The target is a thioredoxin domain-containing protein from Halobacteria, and the sequence shown may be just one domain of it.

Target sequence: MQRRAYLGSLGTTGAILAAGCLNRGNSDTVLDSPDRRGDSEDIAYPAYGQELPEVTVPSPLHDRDVTTTEFVGDRHVLMTFVFTRCHGPCPTLTSTLAQIQSDAAKNDYEDEVAFLPVTFDPAYDTADRLRTFSEERGADPDAENWQFLRPESHDTAQEVVNDTFGIGFEKTDAYTEDTEGAAHSGESEDDQDGEMKDMFVHVTLIILANEDGYVERAYRKMPGANTILDDLATVRGENGGGFL

Starting design, a 94-residue minibinder: MKEIIEYLEEKGYDVEAYKEENVLRMSLTNEDDDVIEIDFYAYELEGGEVIVVAEVDIKSDDDDDFDELELTKEQELLIMKIQKEFAIEYKEEQ

Co-folded model of the target and the binder:
Amino acid sequence: MQRRAYLGSLGTTGAILAAGCLNRGNSDTVLDSPDRRGDSEDIAYPAYGQELPEVTVPSPLHDRDVTTTEFVGDRHVLMTFVFTRCHGPCPTLTSTLAQIQSDAAKNDYEDEVAFLPVTFDPAYDTADRLRTFSEERGADPDAENWQFLRPESHDTAQEVVNDTFGIGFEKTDAYTEDTEGAAHSGESEDDQDGEMKDMFVHVTLIILANEDGYVERAYRKMPGANTILDDLATVRGENGGGFL
Amino acid sequence: MKEIIEYLEEKGYDVEAYKEENVLRMSLTNEDDDVIEIDFYAYELEGGEVIVVAEVDIKSDDDDDFDELELTKEQELLIMKIQKEFAIEYKEEQ
């Protein structure tokens, strides 16, 4: 198929059609900007229209490293952030990706999408645990498009999840602002066990990035798989043929 | 989880505890009167570290159009503070 020639064939009407509907006139995203309520100046995690951050993380189920930008020109990306001992949202986040993976297989687009669940508990989440967790949530972890990312250490997981993706952690001022707890905090800064050991905070997030490496959606609330499937279908170009 | 619940109720927040699941639920209201529901889950990792995960959902009277949820910077900081205090109390109760 000649994509340039095909676009040129549509050039009289199709190029105008493409200029009005396609990414050519506004090249970064396919979806419209989301409706923003309570508009905020800074969003810590990747949001609509931003580039997907570049990180390289081991993918132990496939015995390789994955770089998040390796899919540019090749696949759309769905990312989420979980760990296998998480009984709350993480099974649902993972099963949501698995439902989309199943839809991709049923509808013959499995090579257009990559699924990148990322664990932030790498010490516990061995390859075998990641595989079992994926299978229990309905995923096919042997499929090429399922790349469960396992940072090399807890510190690396925090760098990827918190610092690069800005998920569940924002750098505050130099200290925690507990006025009455300042005596605890001051002592905690020296050698206190609780505050120094575990300051990791996560909110639920699913990121949809297009094949050009731009974020189309960042789903902060727990989305249904159908919401993501509808958005993904639009991003893939499945919506409608023009009828003239 | 008694201390964190008393603290949040004294601050005027609507909170609920599900102790068997180690879940604390808190509700906020945004500018559009939508209820933002936050579930805090406490876990213990290898080596005794405690992580608290915050799951955020929006409860609107009109659920037809889900938009991207946006928290204010102030709300994000509050959530992080609650996660920290829940982690401390959870660890002390172990």

The site spans a target strand around Phe200 and His202, a patch around Phe83 and Pro89, and loops bearing Arg37, Tyr45 and Arg220. The binder meets it with its third and fourth strands, the loop that follows them and its second helix. Every structure and binding effect here is inferred by computation, and none is measured. All swaps are in the binder, and each mutant is built on and compared with the best design so far.

Q: What does E46F+E85N do?

A: Predicted binding is weaker. Binder Glu46 lies in a loop against target Tyr124, while Glu85, in the second helix, has no regular partner. An aromatic ring might seem a good neighbor for tyrosine, but the mutant cannot be placed reliably, so its contacts are unknown.

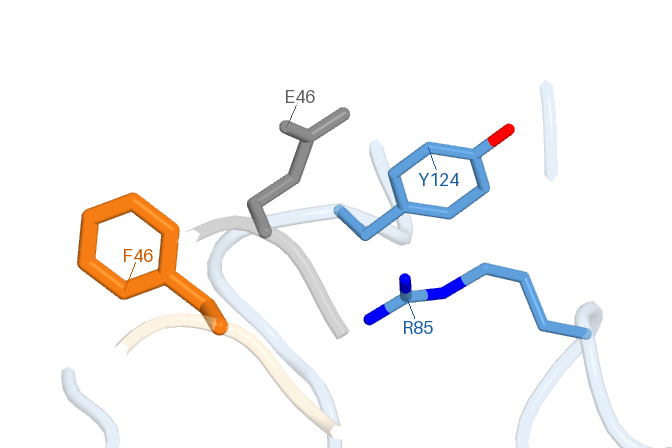
E46F near target Arg85 and Tyr124, with the old side chain gray, the new one orange and target residues blue. In every panel, a dashed line is a polar contact in that particular model; only those that persist from model to model count as bonds in the text.

Q: How does L77H+E85R fare?

A: Predicted binding is about the same. In the second helix, His77 gains a hydrogen bond to target Glu170 that leucine cannot make, and position 85 stays out of contact. The new bond brings no net gain, so the starting design stays.

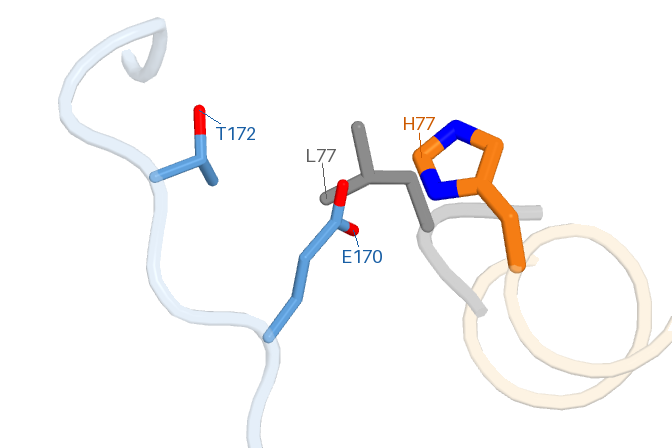
L77H with target Glu170 and Thr172.

Q: And Y41F+E46N?

A: This pair is predicted to destabilize the complex. Binder Tyr41, on the third strand, rests on target Gly88 and Pro89. Phenylalanine keeps its ring but drops the hydroxyl, while Asn46 removes the charge beside target Tyr124. No dependable pose emerges to show which loss matters.

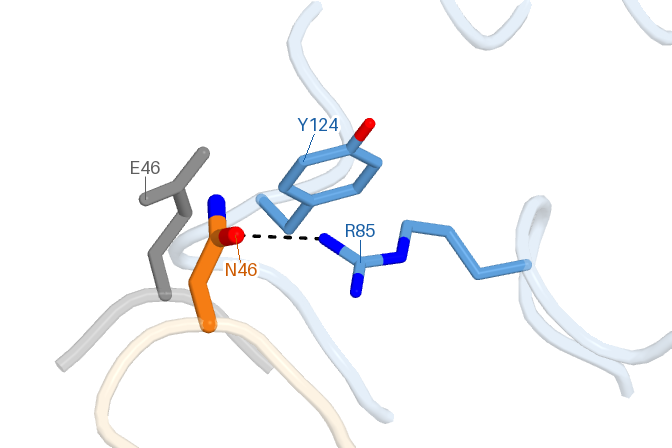
E46N beside target Arg85 and Tyr124.

Q: What comes of D67R+K91Y?

A: The mutant is about as likely to bind, by the model. Loop residue Asp67 only grazes target Lys221, and arginine there finds no partner. Tyr91, in the second helix, newly reaches target Tyr175 and Lys197, with a hydrogen bond to the former. The binder shifts, gaining contacts at target Arg85 and losing some at Phe83 and Cys86, which may even things out. Neither swap is kept.

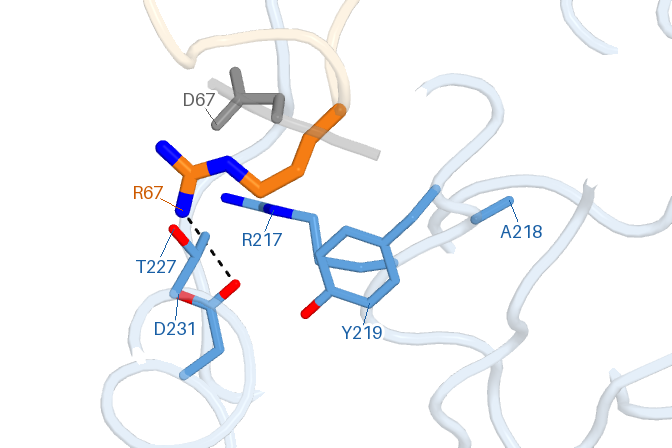
D67R near target Arg217, Tyr219 and Asp231, with the old binder overlaid on the new pose.

Q: What about E46R+K91G?

A: Predicted binding is weaker, and the pose is uncertain. Arg46 reverses the charge beside target Tyr124, and glycine may loosen the helix at position 91, where lysine has no steady contact. Phenylalanine, asparagine and arginine at 46 all accompany losses. That suggests glutamate matters, although it is never swapped alone.

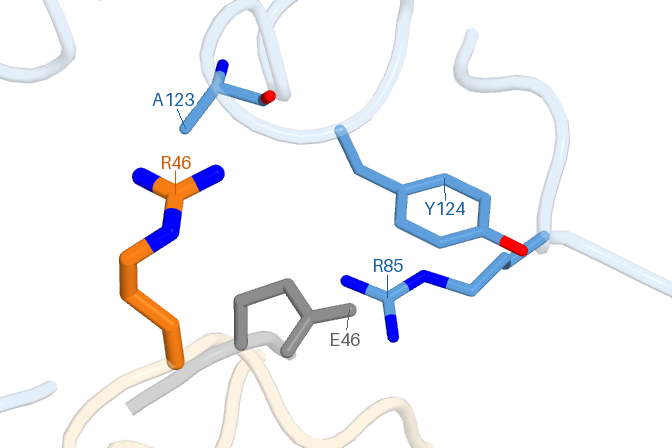
E46R near target Arg85, Ala123 and Tyr124, with the mutant overlaid on the earlier pose.

Q: What happens with E55M+E76Q?

A: Predicted binding is much stronger. On the fourth strand, Glu55 holds a charge against target Pro89, Thr204 and Met222, a largely nonpolar patch. Methionine keeps the Pro89 and Met222 contacts and plausibly suits them better.

In the second helix, Gln76 gives up glutamate's salt bridge to target Arg220. It settles against target Ala44 and Gly168 and hydrogen-bonds to the backbone of Gly166 and Gly168, helped perhaps by an amide's ability to donate as well as accept. The binder also shifts, bringing its Asp39 into a salt bridge with target Lys221. The swaps share the credit, and both are carried forward.

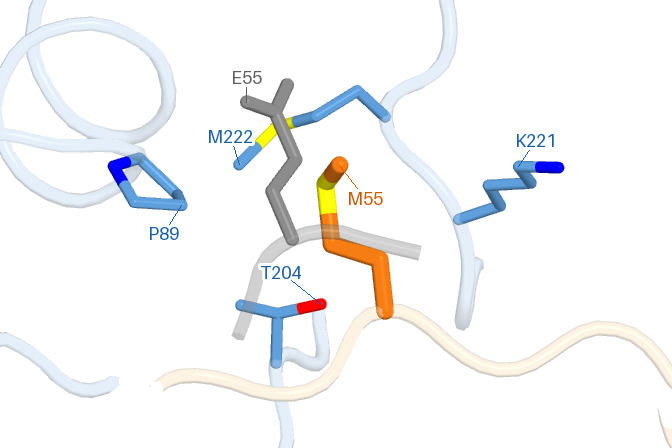
E55M among target Pro89, Thr204, Lys221 and Met222.

Q: Where does A54V+K84P lead?

A: The mutant is far less likely to bind, by the model. Ala54, on the fourth strand, pairs backbone to backbone with target His202 and Thr204. Val54 pairs with Phe200 and His202 instead, in a different pose. Pro84 loses lysine's salt bridge to target Glu170, touches target Met196 and probably distorts the second helix. Either swap could be responsible.

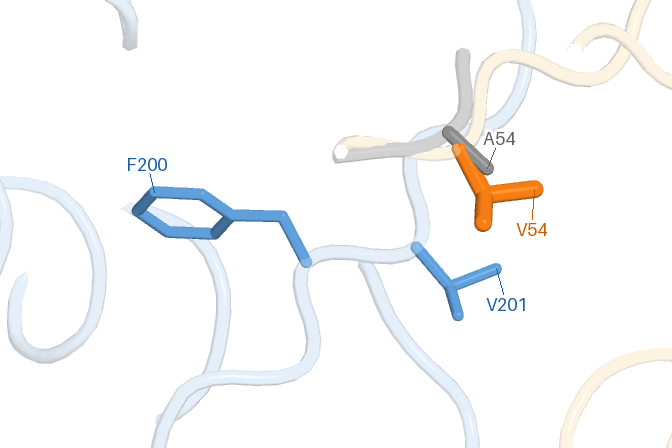
A54V with target Phe200 and Val201, the old binder superposed on the new pose.

Q: What is the effect of E49I+D67I?

A: Predicted binding weakens. Glu49, on the fourth strand, forms a salt bridge with target Arg85 and touches Asp198 and Phe200, all of which isoleucine loses. Position 67 only brushes target Asp35, before and after. The binder shifts and its Asp39 parts from target Lys221, so lost charge pairing is a plausible cause.

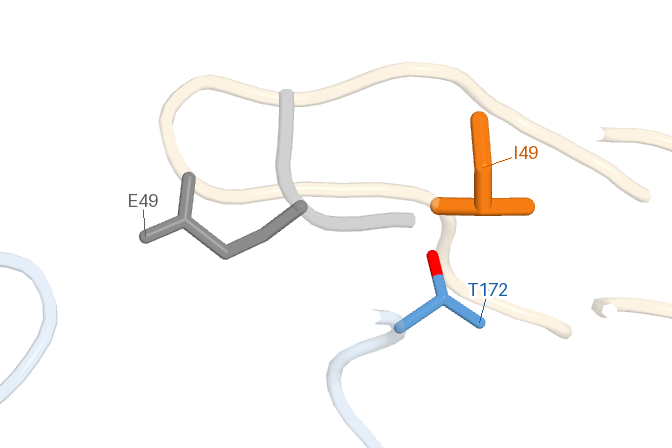
E49I near target Thr172, with the old binder overlaid on the new pose.

Q: How about I58G+L71M?

A: These swaps are predicted to destabilize the complex greatly. In the loop, Met71 keeps leucine's backbone bonds to target Ala44 and Tyr45, while trading contact with Arg220 for Val203. Gly58, on the fourth strand, loses only a glancing touch on target Arg220, and binder Asp39 loses its salt bridge. These changes seem small for such a drop, so perhaps Ile58 supports the binder's own fold.

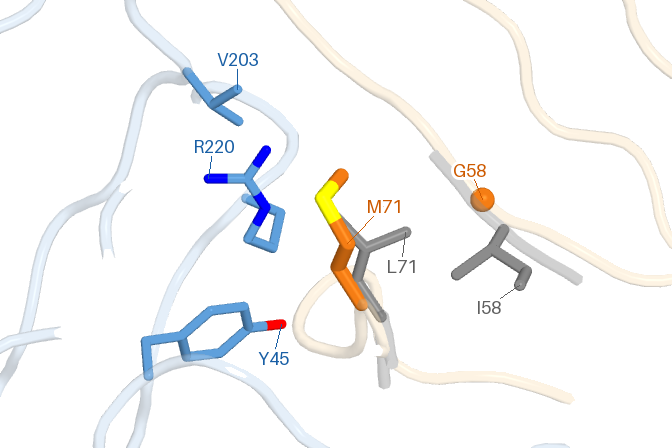
L71M and I58G with target Tyr45, Val203 and Arg220.

Q: What does V52T+E92L change?

A: Predicted binding hardly moves. Val52, on the fourth strand, makes backbone hydrogen bonds to target Phe200 and His202, whereas the similarly shaped threonine only skims Phe200 and Val201. Position 92, in the second helix, has no lasting contact either way. The contacts do not explain why the lost bonds cost so little, and the mutant is set aside.

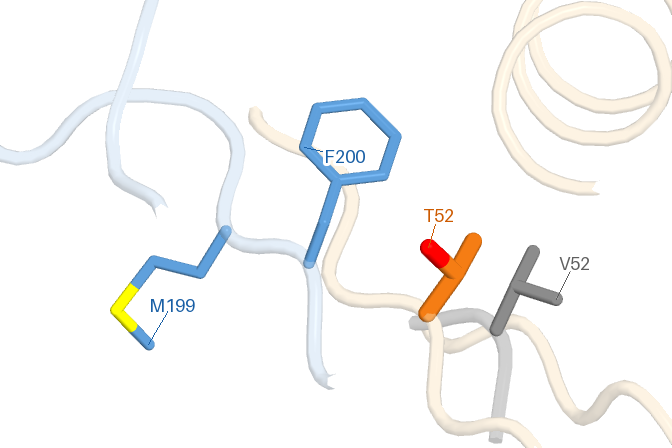
V52T beside target Met199 and Phe200.

Q: How does A54S+K73N turn out?

A: By the model, it is less likely to bind. Ser54 bonds to target His202 and the backbone of Phe200, losing Thr204 in a different pose. Lys73, in the second helix, grips the target stretch from Glu41 to Ala44, and the shorter asparagine lets go. Both serine and valine at 54 accompany a changed pose, hinting that alanine fits best.

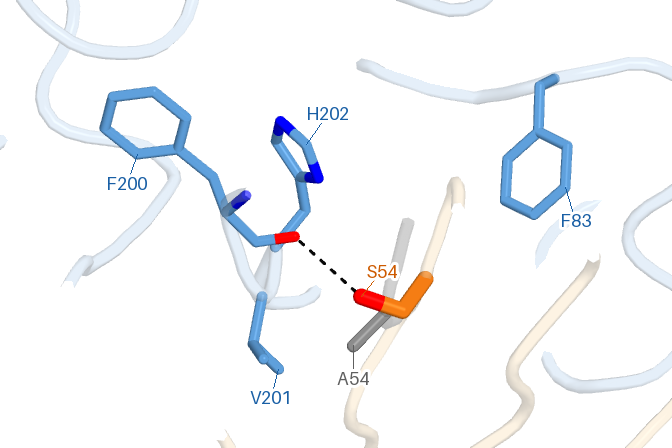
A54S with target Phe83, Phe200, Val201 and His202, the old binder overlaid on the new pose.

Q: And A17Q+E49L?

A: Predicted binding is much weaker, with no trustworthy pose. Ala17, on the first strand, makes no regular target contact, though a larger residue could disturb the fold. Leu49, like isoleucine, cannot form a salt bridge with target Arg85, which again points to the value of an acid here.

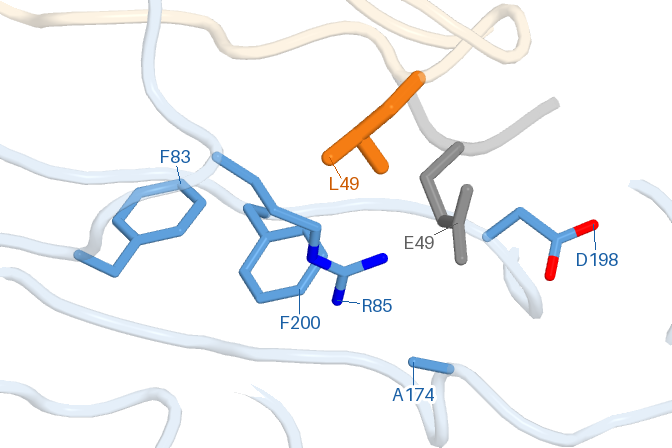
E49L near target Phe83, Arg85, Asp198 and Phe200, with the mutant superposed on the earlier pose.

Q: What follows from Q83A+K91E?

A: The pair is predicted to stabilize the complex. Both sit in the second helix. Ala83 drops glutamine's hydrogen bond to the backbone of target His202 but still touches Val201. Binder Met80 now reaches that valine too, and Lys84 adds packing against target Glu170, perhaps because the small alanine lets the helix nestle closer. Glu91 forms a salt bridge with target Lys197, which the original lysine would tend to repel. Either swap or both may help, and this becomes the best design so far.

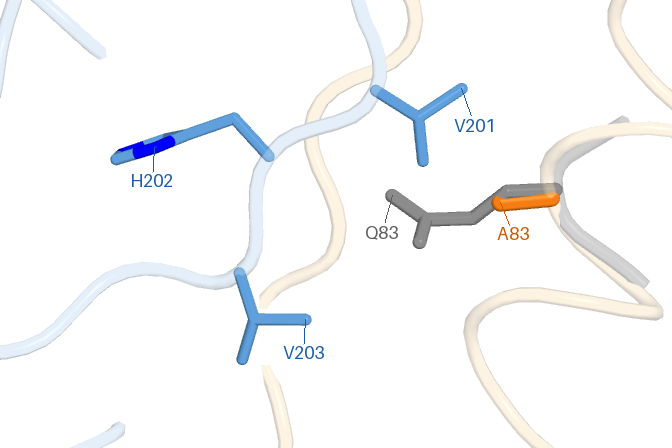
Q83A with target Val201, His202 and Val203.

Q: What does E44L+L71I bring?

A: Predicted binding is essentially unchanged. Position 44, on the third strand, stays clear of the target. Ile71 preserves the loop's backbone bonds to target Ala44 and Tyr45, still leans on that tyrosine and adds contact with Arg220. The position seems to tolerate a similar hydrophobic residue, but neither swap is adopted.

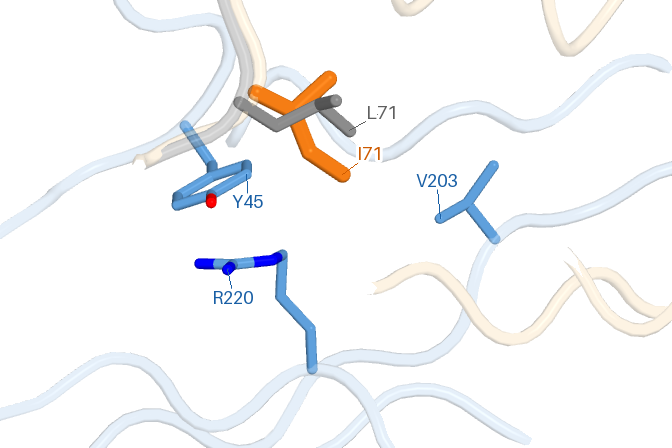
L71I with target Tyr45, Val203 and Arg220.

Q: What about E49I+I51A?

A: The model finds this mutant less likely to bind. Ile49 touches target Asp198 and Phe200 but forfeits the salt bridge to Arg85. Nearby on the fourth strand, Ile51 lies against target Phe83 and Phe200, whereas alanine only just reaches Phe200. Binder Leu45 picks up contact with target Phe83, apparently too little to offset the lost charge and bulk.

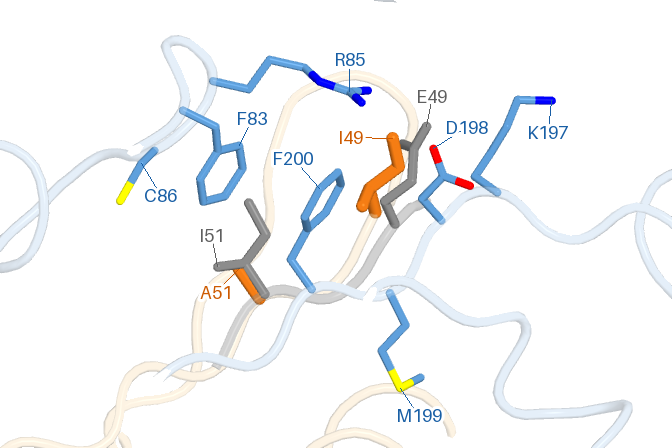
E49I and I51A with target Phe83, Arg85, Asp198 and Phe200.

Q: How does I58A+D67I do?

A: Predicted binding is weaker. In this design, binder Asp67 touches target Pro34 and forms a salt bridge with Arg36, and isoleucine does neither. Ala58 loses a faint contact with target Arg220. Salt bridges from binder Asp39 and Glu68 also vanish. As with glycine, shrinking position 58 may unsettle its surroundings, though the swap at 67 could also explain the loss.

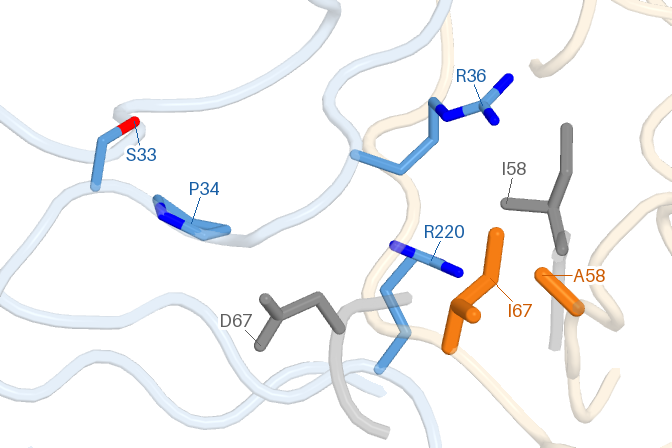
D67I and I58A with target Ser33, Pro34, Arg36 and Arg220.

Q: What is the result of V53S+D57E?

A: It is predicted to destabilize the complex severely. Both positions are on the fourth strand. Val53 sits against target Pro89 and Cys90, and the smaller, polar serine keeps only Pro89. Glu57 touches target Lys221 just as aspartate does. Binder Ala54 loses its backbone bond to target Thr204 and Asp39 its salt bridge. The loss of nonpolar packing at 53 is the likelier cause, though it is not tested alone.

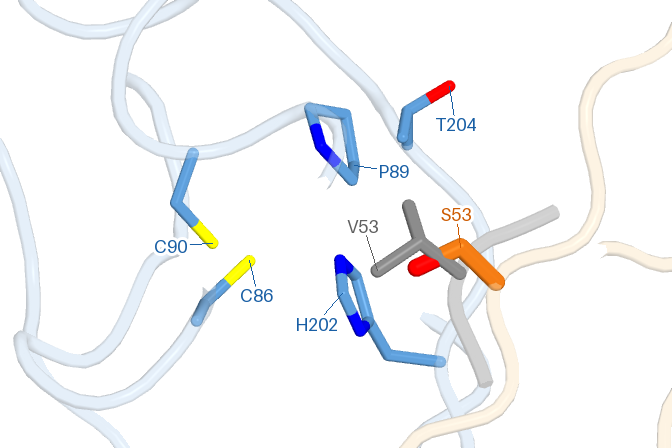
V53S among target Cys86, Pro89, Cys90, His202 and Thr204.

The best design overall carries E55M+E76Q+Q83A+K91E. Its predicted binding is much stronger than that of the start, and its interface is modelled with confidence.

Final sequence: MKEIIEYLEEKGYDVEAYKEENVLRMSLTNEDDDVIEIDFYAYELEGGEVIVVAMVDIKSDDDDDFDELELTKEQQLLIMKIAKEFAIEYEEEQ

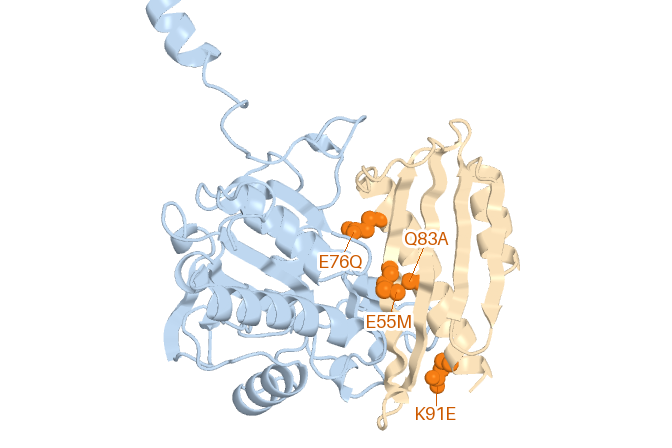
The final complex, with the target pale blue, the binder pale orange and side chains that differ from the start as orange spheres.

Because the swaps come in pairs, preferences at single positions remain inferences. The predictions favor a binder strand whose residues 50, 52 and 54 pair with the target backbone from Asp198 to Thr204, with small Ala54 and nonpolar Ile51, Val53 and Met55 covering target Phe83, Phe200, Pro89 and Met222. In the second helix they favor long Lys73 along target Glu41 to Ala44, neutral Gln76 at target Gly166 and Gly168, and small Ala83 against target Val201.

Around this core they favor complementary charges: binder Asp39, Glu49, Asp67 and Glu91 facing target Lys221, Arg85, Arg36 and Lys197, and binder Lys84 facing target Glu170. They weigh against hydrophobic replacements for Glu49, replacing Glu46, shrinking Ile51, Val53 or Ile58, enlarging Ala54, and putting proline or glycine into the second helix.